# A nanobody against the endopeptidase MepS

The target was the murein DD-endopeptidase MepS, a bacterial enzyme that cuts cell-wall cross-links. The site centred on a largely hydrophobic loop bordered by helices bearing charged and aromatic side chains.

Target sequence: MKPRLSHALLFVPFLLLAGCSSSSKPHKTAAQSSHSTIDGGSDDLIPVIAALHDQMHSWEGTPYEWGGTEQSGVDCSGFVWRTLKDRFNLPMERITTRELLHMGERVSPRQLRPGDLVFFRIKGGMHVGFYDTDRNFLHASTSQGVMRSSLDNPYWQSVFYQARRLPKEYNAQITMNNDNLHLAKNR

Starting nanobody: QVQLQESGGGLVQAGGSLRLSCAASGRLFFIYTLGWYRQAPGKERELVATISIGGITKYADSVRGRFTIARDNAKNTVYLQMNSLNPEDTAVYYCNARLKAYGETQPKDYWGQGTQVTVSS

Backbone model:
């Protein structure tokens, strides 16, 4: 008799309590800002959506600056890298649009989901942003800085190049703004 | 951290081909620069090929055009396709994963245990 150890996984509902406890833990916030980090999962996109919206709340309107990575000025790959570093807790150094273009797997533009990278061939080279929801993407526009734009806009349709999905581990830990979320609700 | 395990080594005739695989366990494989190194008896370990986070490859001159490095982030695996092998390719081949984390001064390297490739004349 040769048993195969591919048996059904019966897990206790311990995950429910652990998840709730993790999300409610107090945060060690700096005096300047308040953030929380939660455990995410590759199939749960709600934390990804929230992190991207919080990133926009913090960065929207940041002027475009070639080579920039700061809220005083940022370029397209700089904004993507800062989002990956600060929100998705990926510890790598600054990466370029060329490097981003080869990350993860190619996905059909009909199957985009929050957190996918979207690439455009614009005048002067390759441009990159994050797919959000509702056919929108987040990026540092060369003319308008950090903003949300629509994939249904004819210009962005005409220059669309490719989309890529990061490997599932990218969203294992997600950082969100507690104060920004709270303030958005109270406005 | 990453743990690496090579496979696919063995004995092959000159002019033949082998494909090495390196399976990784651990988190965030996709943010590492991956590489293959080799060490022949009595020689120092030398670079064979690397592939960056963005898929940019570099090769030692001695293997350019004969060897191909590729990565599969979905399977946490890096490959080395070795064609037109000659006896000078005989060595232990090591998989490497390297990350310089933001804010650190030194990169961290992780190594496999190695797999022997022997090319008979």
């Amino acid at each position: 008799m040769k048993p195969r150890l591919s048996h059904a996984l019966l897990f206790v509902p311990f995950l429910l309590l652990a998840g709730c406890s993790s999300s409610s833990k107090p945060h060690k916030t700096a005096a300047q800002s308040s953030h929380s980090t939660i455990d995410g999962g590759s199939d749960d996109l709600i934390p990804v959506i929230a992190a991207l919206h919080d990133q926009m709340h913090s960065w929207e309107g940041t002027p475009y600056e070639w080579g920039g990575t700061e809220q005083s000025g940022v370029d397209c790959s700089g904004f993507v890298w800062r989002t990956l570093k600060d929100r998705f807790n990926l510890p790598m150094e600054r990466i370029t649009t060329r490097e981003l273009l080869h990350m993860g797997e190619r996905v059909s533009p009909r199957q985009l989901r929050p957190g996918d990278l979207v690439f455009f061939r614009i005048k002067g080279g390759m441009h990159v942003g994050f797919y959000d929801t509702d056919r929108n993407f987040l990026h540092a526009s060369t003319s308008q800085g950090v903003m949300r734009s629509s994939l249904d806009n004819p210009y962005w349709q005409s220059v669309f190049y490719q989309a890529r999905r990061l490997p599932k581990e990218y969203n294992a830990q997600i950082t969100m703004n507690n104060d920004n979320l709270h303030l958005a609700k109270n406005r | 951290q990453v743990q690496l395990q090579e496979s696919g080594g063995g004995l092959v005739q000159a002019g033949g081909s082998l494909r090495l695989s390196c399976a990784a366990s651990g988190r965030l494989f996709f943010i590492y620069t991956l590489g293959w190194y080799r060490q022949a008896p009595g020689k120092e370990r030398e670079l064979v090929a690397t592939i960056s986070i963005g898929g940019i490859t570099k090769y030692a001159d001695s293997v350019r055009g004969r060897f191909t490095i590729a990565r599969d982030n979905a399977k946490n695996t890096v490959y080395l396709q070795m064609n037109s092998l000659n006896p000078e390719d005989t060595a232990v081949y090591y998989c490497n994963a390297r990350l310089k984390a933001y804010g650190e001064t030194q990169p961290k390297d992780y190594w496999g245990q190695g797999t022997q490739v022997t090319v008979s004349s």

Residues are numbered sequentially along each chain. All structures and binding effects described here were computed, and none was measured.

At the start, the nanobody's CDR1 covered target Leu90, Pro91 and Met92, with its Phe30 reaching Met103, Pro167 and Tyr170. CDR2 lay along the target helix bearing Arg98, Glu99 and His102, while CDR3 met target Trp81, Lys85 and the stretch from Pro91 to Glu93. Each mutant was compared with the working design, the best obtained up to that point.

## The central loop and its neighbouring helix

Due to I31V+L99I, the predicted interaction was undermined. In CDR1, Ile31 had touched target Pro91 and Met92, whereas the shorter valine reached only Met92. Binder Ile99 in CDR3 kept leucine's contact with Met92 and, like binder Leu28, picked up Pro91. These additions may not have compensated for the trimmed side chain, and the starting design was retained.

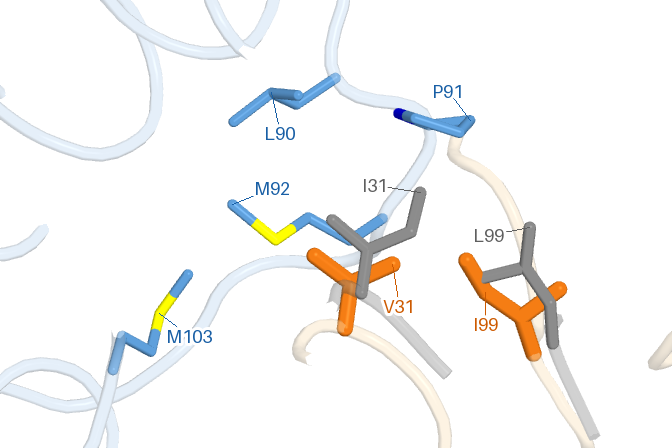
I31V+L99I beside target Leu90, Pro91, Met92 and Met103, with old side chains in gray, new ones in orange and target residues in blue. In every panel, a dashed line is a polar contact in that particular model; only those that persist from model to model count as bonds in the text.

Carrying I56F+A101I, the binder was predicted to bind better than the working design. In CDR2, Ile56 had reached only target Arg98, but phenylalanine spread across Arg98, Glu99 and His102. Position 101 in CDR3 still only grazed target Pro91 and Glu93, while binder Lys100 exchanged its salt bridge with Glu93 for a backbone hydrogen bond. A flat ring covering long polar side chains was a plausible source of the gain, though not tested alone. Both mutations were carried forward.

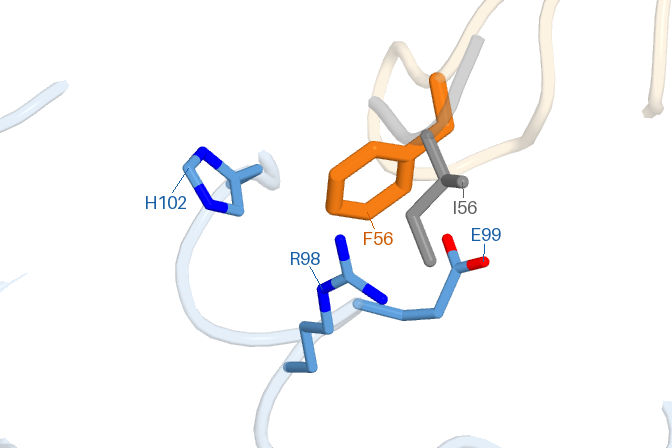
I56F beside target Arg98, Glu99 and His102.

With L28Y+L99V, the modelled association seemed to deteriorate. Tyr28 in CDR1 stayed on target Leu90 but lacked the backbone hydrogen bond that Leu28 had made to Glu169. Binder Val99 still met Met92. Elsewhere, binder Phe56 lost touch with target Glu99, although Lys100 regained its salt bridge and Ile101 settled against target Pro91. The bulkier ring may have shifted the fit, and the mutant was set aside.

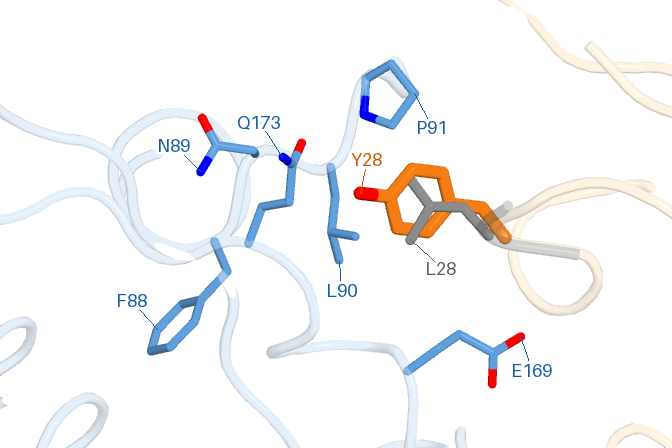
L28Y among target Phe88, Asn89, Leu90, Pro91, Glu169 and Gln173.

Due to L99I+T105P, the computed interaction was reinforced, and this mutant became the working design. The contacts did not explain why: binder Ile99 rested on target Met92 as leucine had, and neither threonine nor proline at binder position 105 touched the target consistently. A branched residue and a proline might have stiffened CDR3. Since L99I had also appeared in a weaker mutant, it could not be credited alone.

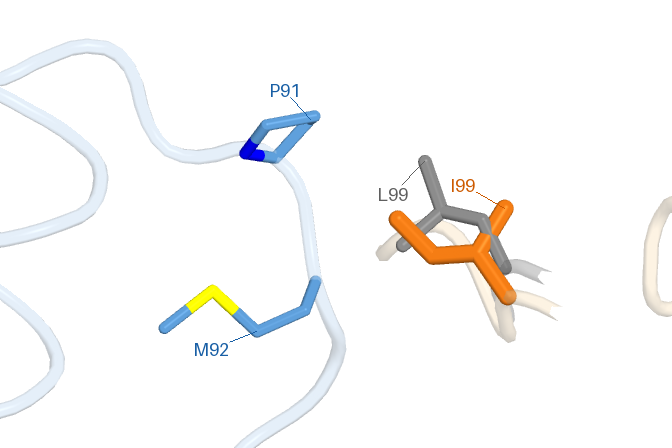
L99I beside target Pro91 and Met92.

## The flanks at target Met103 and Leu90

Carrying I53Y+I99L, the binder was expected to bind far worse than the working design. Ile53 in CDR2 had leaned on target Met103, and tyrosine added Ile95 and Glu99, while binder Leu99 kept the Met92 contact. However, two hydrogen bonds to target Glu99 disappeared, one from binder Ser52 and one from the backbone of Gly54. The large ring probably displaced the turn that supplied them.

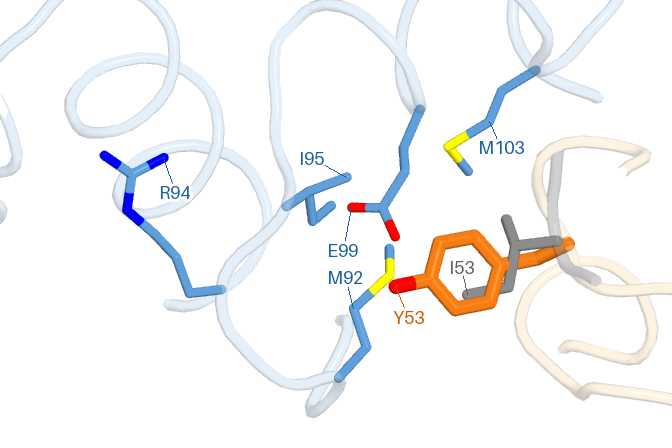
I53Y near target Met92, Ile95, Glu99 and Met103, with the old binder laid onto the new pose.

With L28F+I99V, the predicted association deteriorated sharply. Phe28 preserved the bond to target Glu169 and extended its packing from Leu90 to Asn89, Pro91 and Tyr170. Binder Val99 remained on Met92, and Ile31 and Ile101 gained contacts with the central loop. Yet CDR2 lost both hydrogen bonds to target Glu99, and Phe56 left Arg98. Extra packing at one end apparently came at the expense of the other.

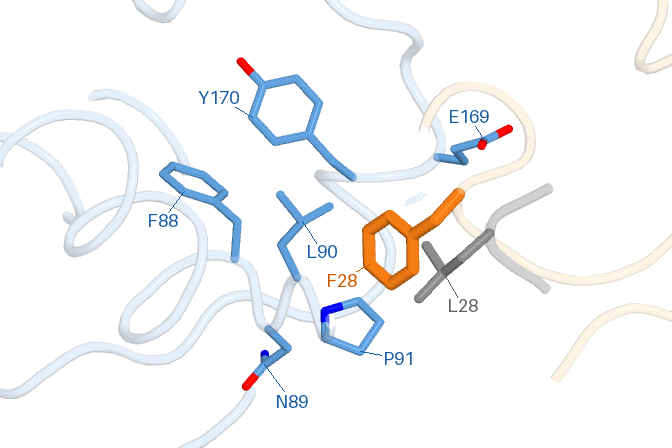
L28F among target Asn89, Leu90, Pro91, Glu169 and Tyr170.

## The CDR2 turn and the CDR3 edge

Due to F56I+K100G, the predicted interaction was severely undermined, and no reliable pose emerged. Binder Phe56 had covered the target helix, and Lys100 had lain against target Glu93 while pairing with its backbone. Glycine can make the same backbone bond, but it offers no side chain and adds flexibility. The pair may therefore have loosened two attachment points at once.

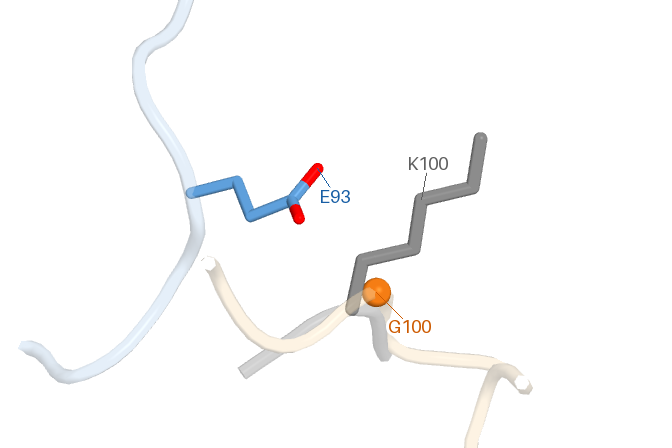
K100G beside target Glu93, with the mutant laid onto the earlier design's pose.

Carrying G55K+Y102F, the binder was computed to bind worse than the working design. Phe102 in CDR3 retained tyrosine's packing on target Trp81 and Lys85 and its backbone bond to Pro91. In CDR2, Gly55 had only brushed target Glu99, whereas lysine brought a positive charge near target Arg164 without finding an acidic partner. Both CDR2 bonds to Glu99 were lost. Uncompensated repulsion was a possible cause, although the missing tyrosine hydroxyl could also have mattered.

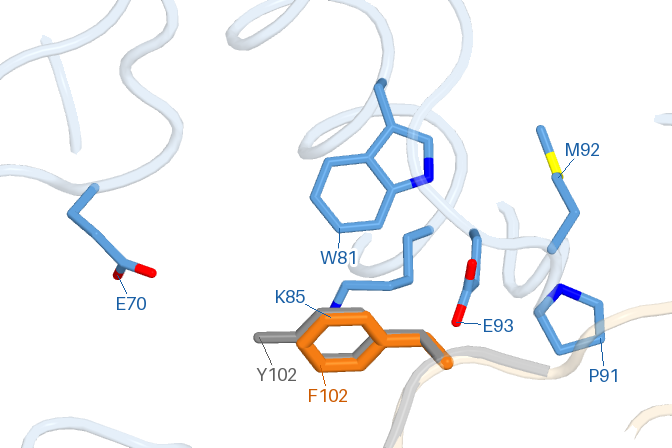
Y102F near target Trp81, Lys85, Pro91 and Glu93.

With G26A+Y102D, the modelled association seemed to weaken greatly. Binder Asp102 kept tyrosine's contacts and even added a salt bridge to target Lys85. In CDR1, Ala26 lacked glycine's marginal contact with target Glu169, and the bond from Leu28 to that residue vanished, as did both CDR2 bonds to target Glu99. An exposed ion pair was perhaps a poor exchange for an aromatic ring, or alanine may have restricted the CDR1 backbone.

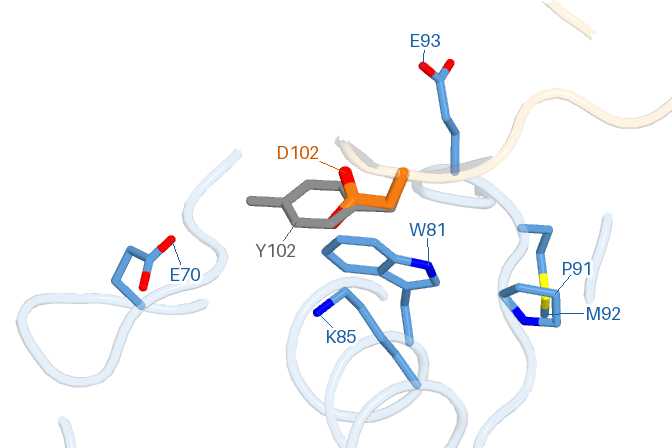
Y102D near target Trp81, Lys85, Pro91 and Glu93.

Due to I53M+G54S, the expected interaction was much weakened. Binder Met53 touched target Met103 just as isoleucine had, but Ser54 rested against target His102 instead of making glycine's backbone bond to Glu99. The Ser52 and Leu28 hydrogen bonds also went, along with the contact between Phe56 and target Arg98. The turn may have needed glycine's conformational freedom, though the methionine could have contributed.

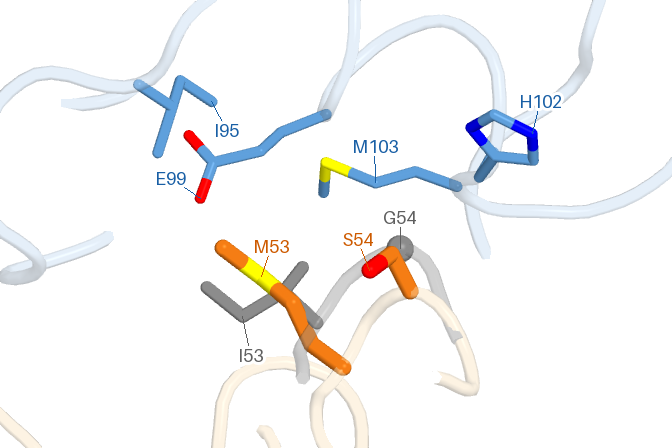
I53M+G54S beside target Ile95, Glu99, His102 and Met103.

## Binder position 56 and the CDR3 contacts

Carrying F56E+Y102R, the binder was predicted to bind far worse than the working design and could not be placed with confidence. Both of these binder rings had covered target side chains. Their replacements would have put an acid near target Glu99 and a base near target Lys85, so repulsion may have compounded the loss of aromatic surface.

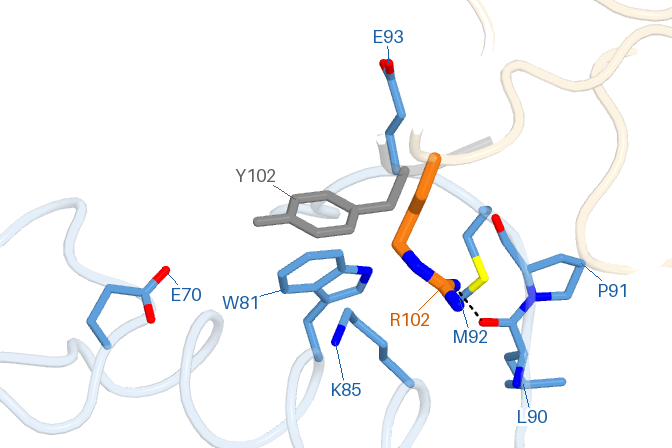
Y102R near target Trp81, Lys85, Pro91 and Glu93.

With F56I+I101G, the computed association fell away steeply, again without a trustworthy pose. The starting binder had docked with Ile56, so losing the ring seemed an incomplete explanation. Binder Ile101 had scarcely touched target Pro91 and Glu93, but it sat between two residues that paired with the target backbone. Glycine there may have made the segment too mobile.

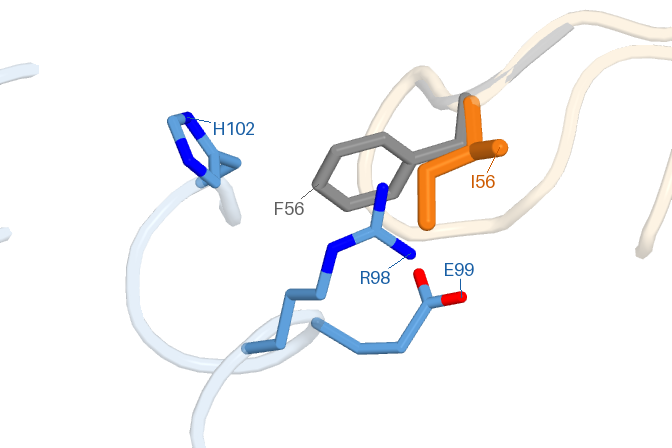
F56I beside target Arg98, Glu99 and His102, with the mutant laid onto the earlier design's pose.

Due to F56R+I99Q, the predicted interaction was badly undermined, and the binder's placement was uncertain. Arginine replaced the ring that had lain on target Arg98, risking repulsion, while glutamine put a polar amide where isoleucine had met target Met92. Either mismatch could have been responsible.

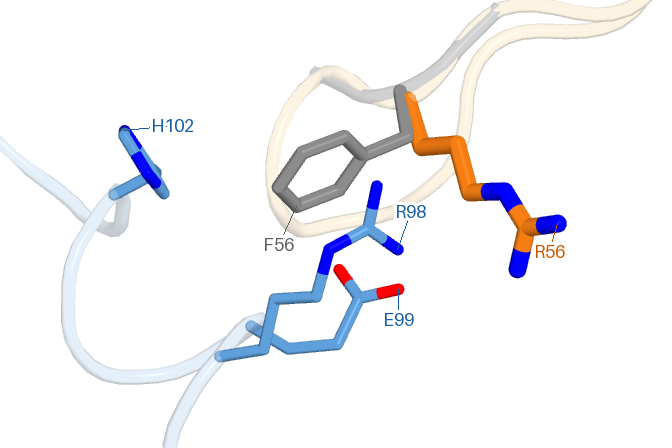
F56R beside target Arg98, Glu99 and His102, with the mutant laid onto the earlier design's pose.

Carrying F56D+K100F, the binder was expected to bind much worse than the working design. Binder Asp56 formed a salt bridge with target Arg98 but gave up the ring's broad packing. Phe100 preserved lysine's packing and backbone bond at target Glu93, though without the complementary charge. Binder Leu28, Ser52 and Gly54 all lost their hydrogen bonds. As with Asp102, a new ion pair apparently could not make up for the accompanying losses.

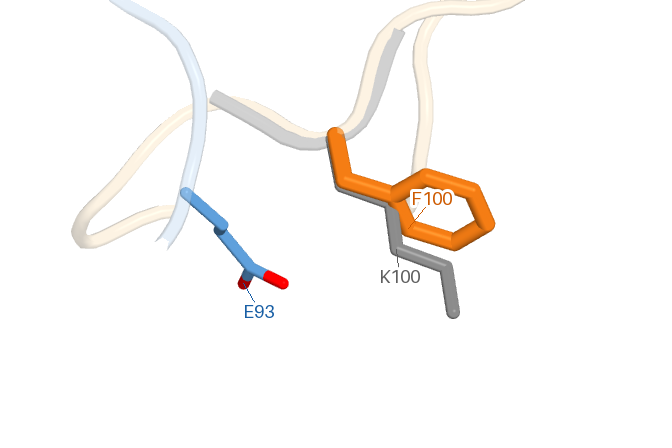
K100F beside target Glu93, with the old binder laid onto the new pose.

## CDR2 along target Met103

With I53P+G55R, the modelled association seemed to improve, and both mutations entered the working design. Binder Pro53 kept isoleucine's contact with target Met103, and the bonds to target Glu99 survived. Where glycine had offered little, Arg55 hydrogen-bonded to the backbone of target His102 and Gly104 and formed a salt bridge with target Glu105. It lay near target Arg164, as Lys55 had, but its forked guanidinium found partners that probably outweighed the repulsion. Proline may also have helped by fixing the turn.

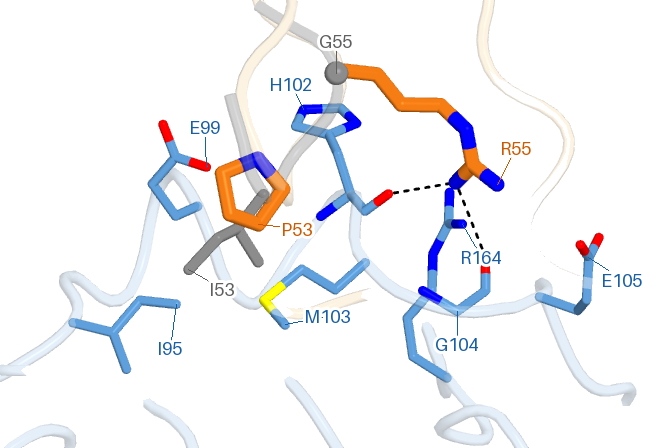
I53P+G55R near target Glu99, His102, Met103, Gly104, Glu105 and Arg164.

Due to P53M+I101V, the predicted interaction was undermined. Binder Met53 reached target Met92 and Ile95 in addition to Met103, while Val101 remained as peripheral as isoleucine had been. The contacts did not account for the decline, although exchanging a rigid proline for a flexible chain may have cost more than the packing returned. Neither mutation was kept.

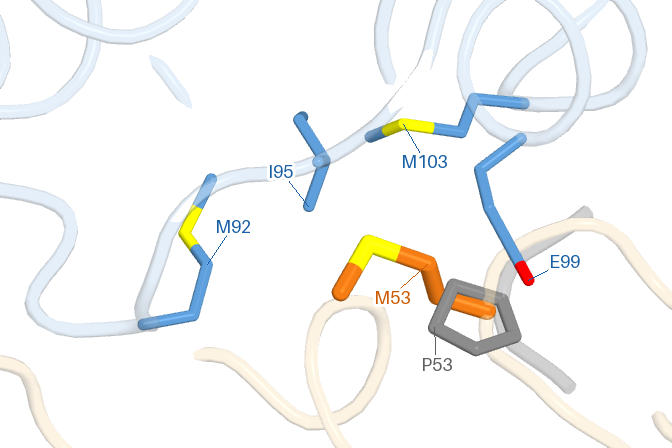
P53M beside target Met92, Ile95, Glu99 and Met103.

## The interface as a whole

The best design carried I53P+G55R+I56F+L99I+A101I+T105P. It was predicted to bind far better than the starting nanobody, with a confidently modelled interface.

Final nanobody: QVQLQESGGGLVQAGGSLRLSCAASGRLFFIYTLGWYRQAPGKERELVATISPGRFTKYADSVRGRFTIARDNAKNTVYLQMNSLNPEDTAVYYCNARIKIYGEPQPKDYWGQGTQVTVSS

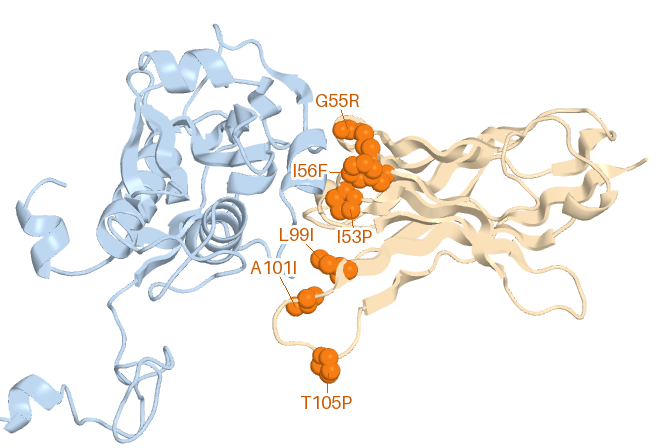
The whole final complex, with the target in pale blue, the binder in pale orange and the side chains that differ from the start as orange spheres.

Because mutations came in pairs, preferences at single positions remained inferences. The predictions favored hydrophobic cover for target Leu90, Pro91, Met92 and Met103, supplied by binder Leu28, Ile31, Ile99 and the unvaried Phe30. In CDR3, they favored Lys100 and an aromatic Tyr102, pairing with the backbone of target Glu93 and Pro91, with the ring lying on Trp81 and Lys85. In CDR2, they favored Ser52 and Gly54 bonded to target Glu99, a compact Pro53, an Arg55 reaching target Glu105 and the adjacent backbone, and Phe56 spread over the helix.

The predictions disfavored rings at binder position 28, tyrosine or methionine at 53, glycine at 100 or 101, and charged replacements for the rings at 56 and 102. Added packing or a new salt bridge never sufficed when the CDR2 hydrogen bonds to target Glu99 were lost.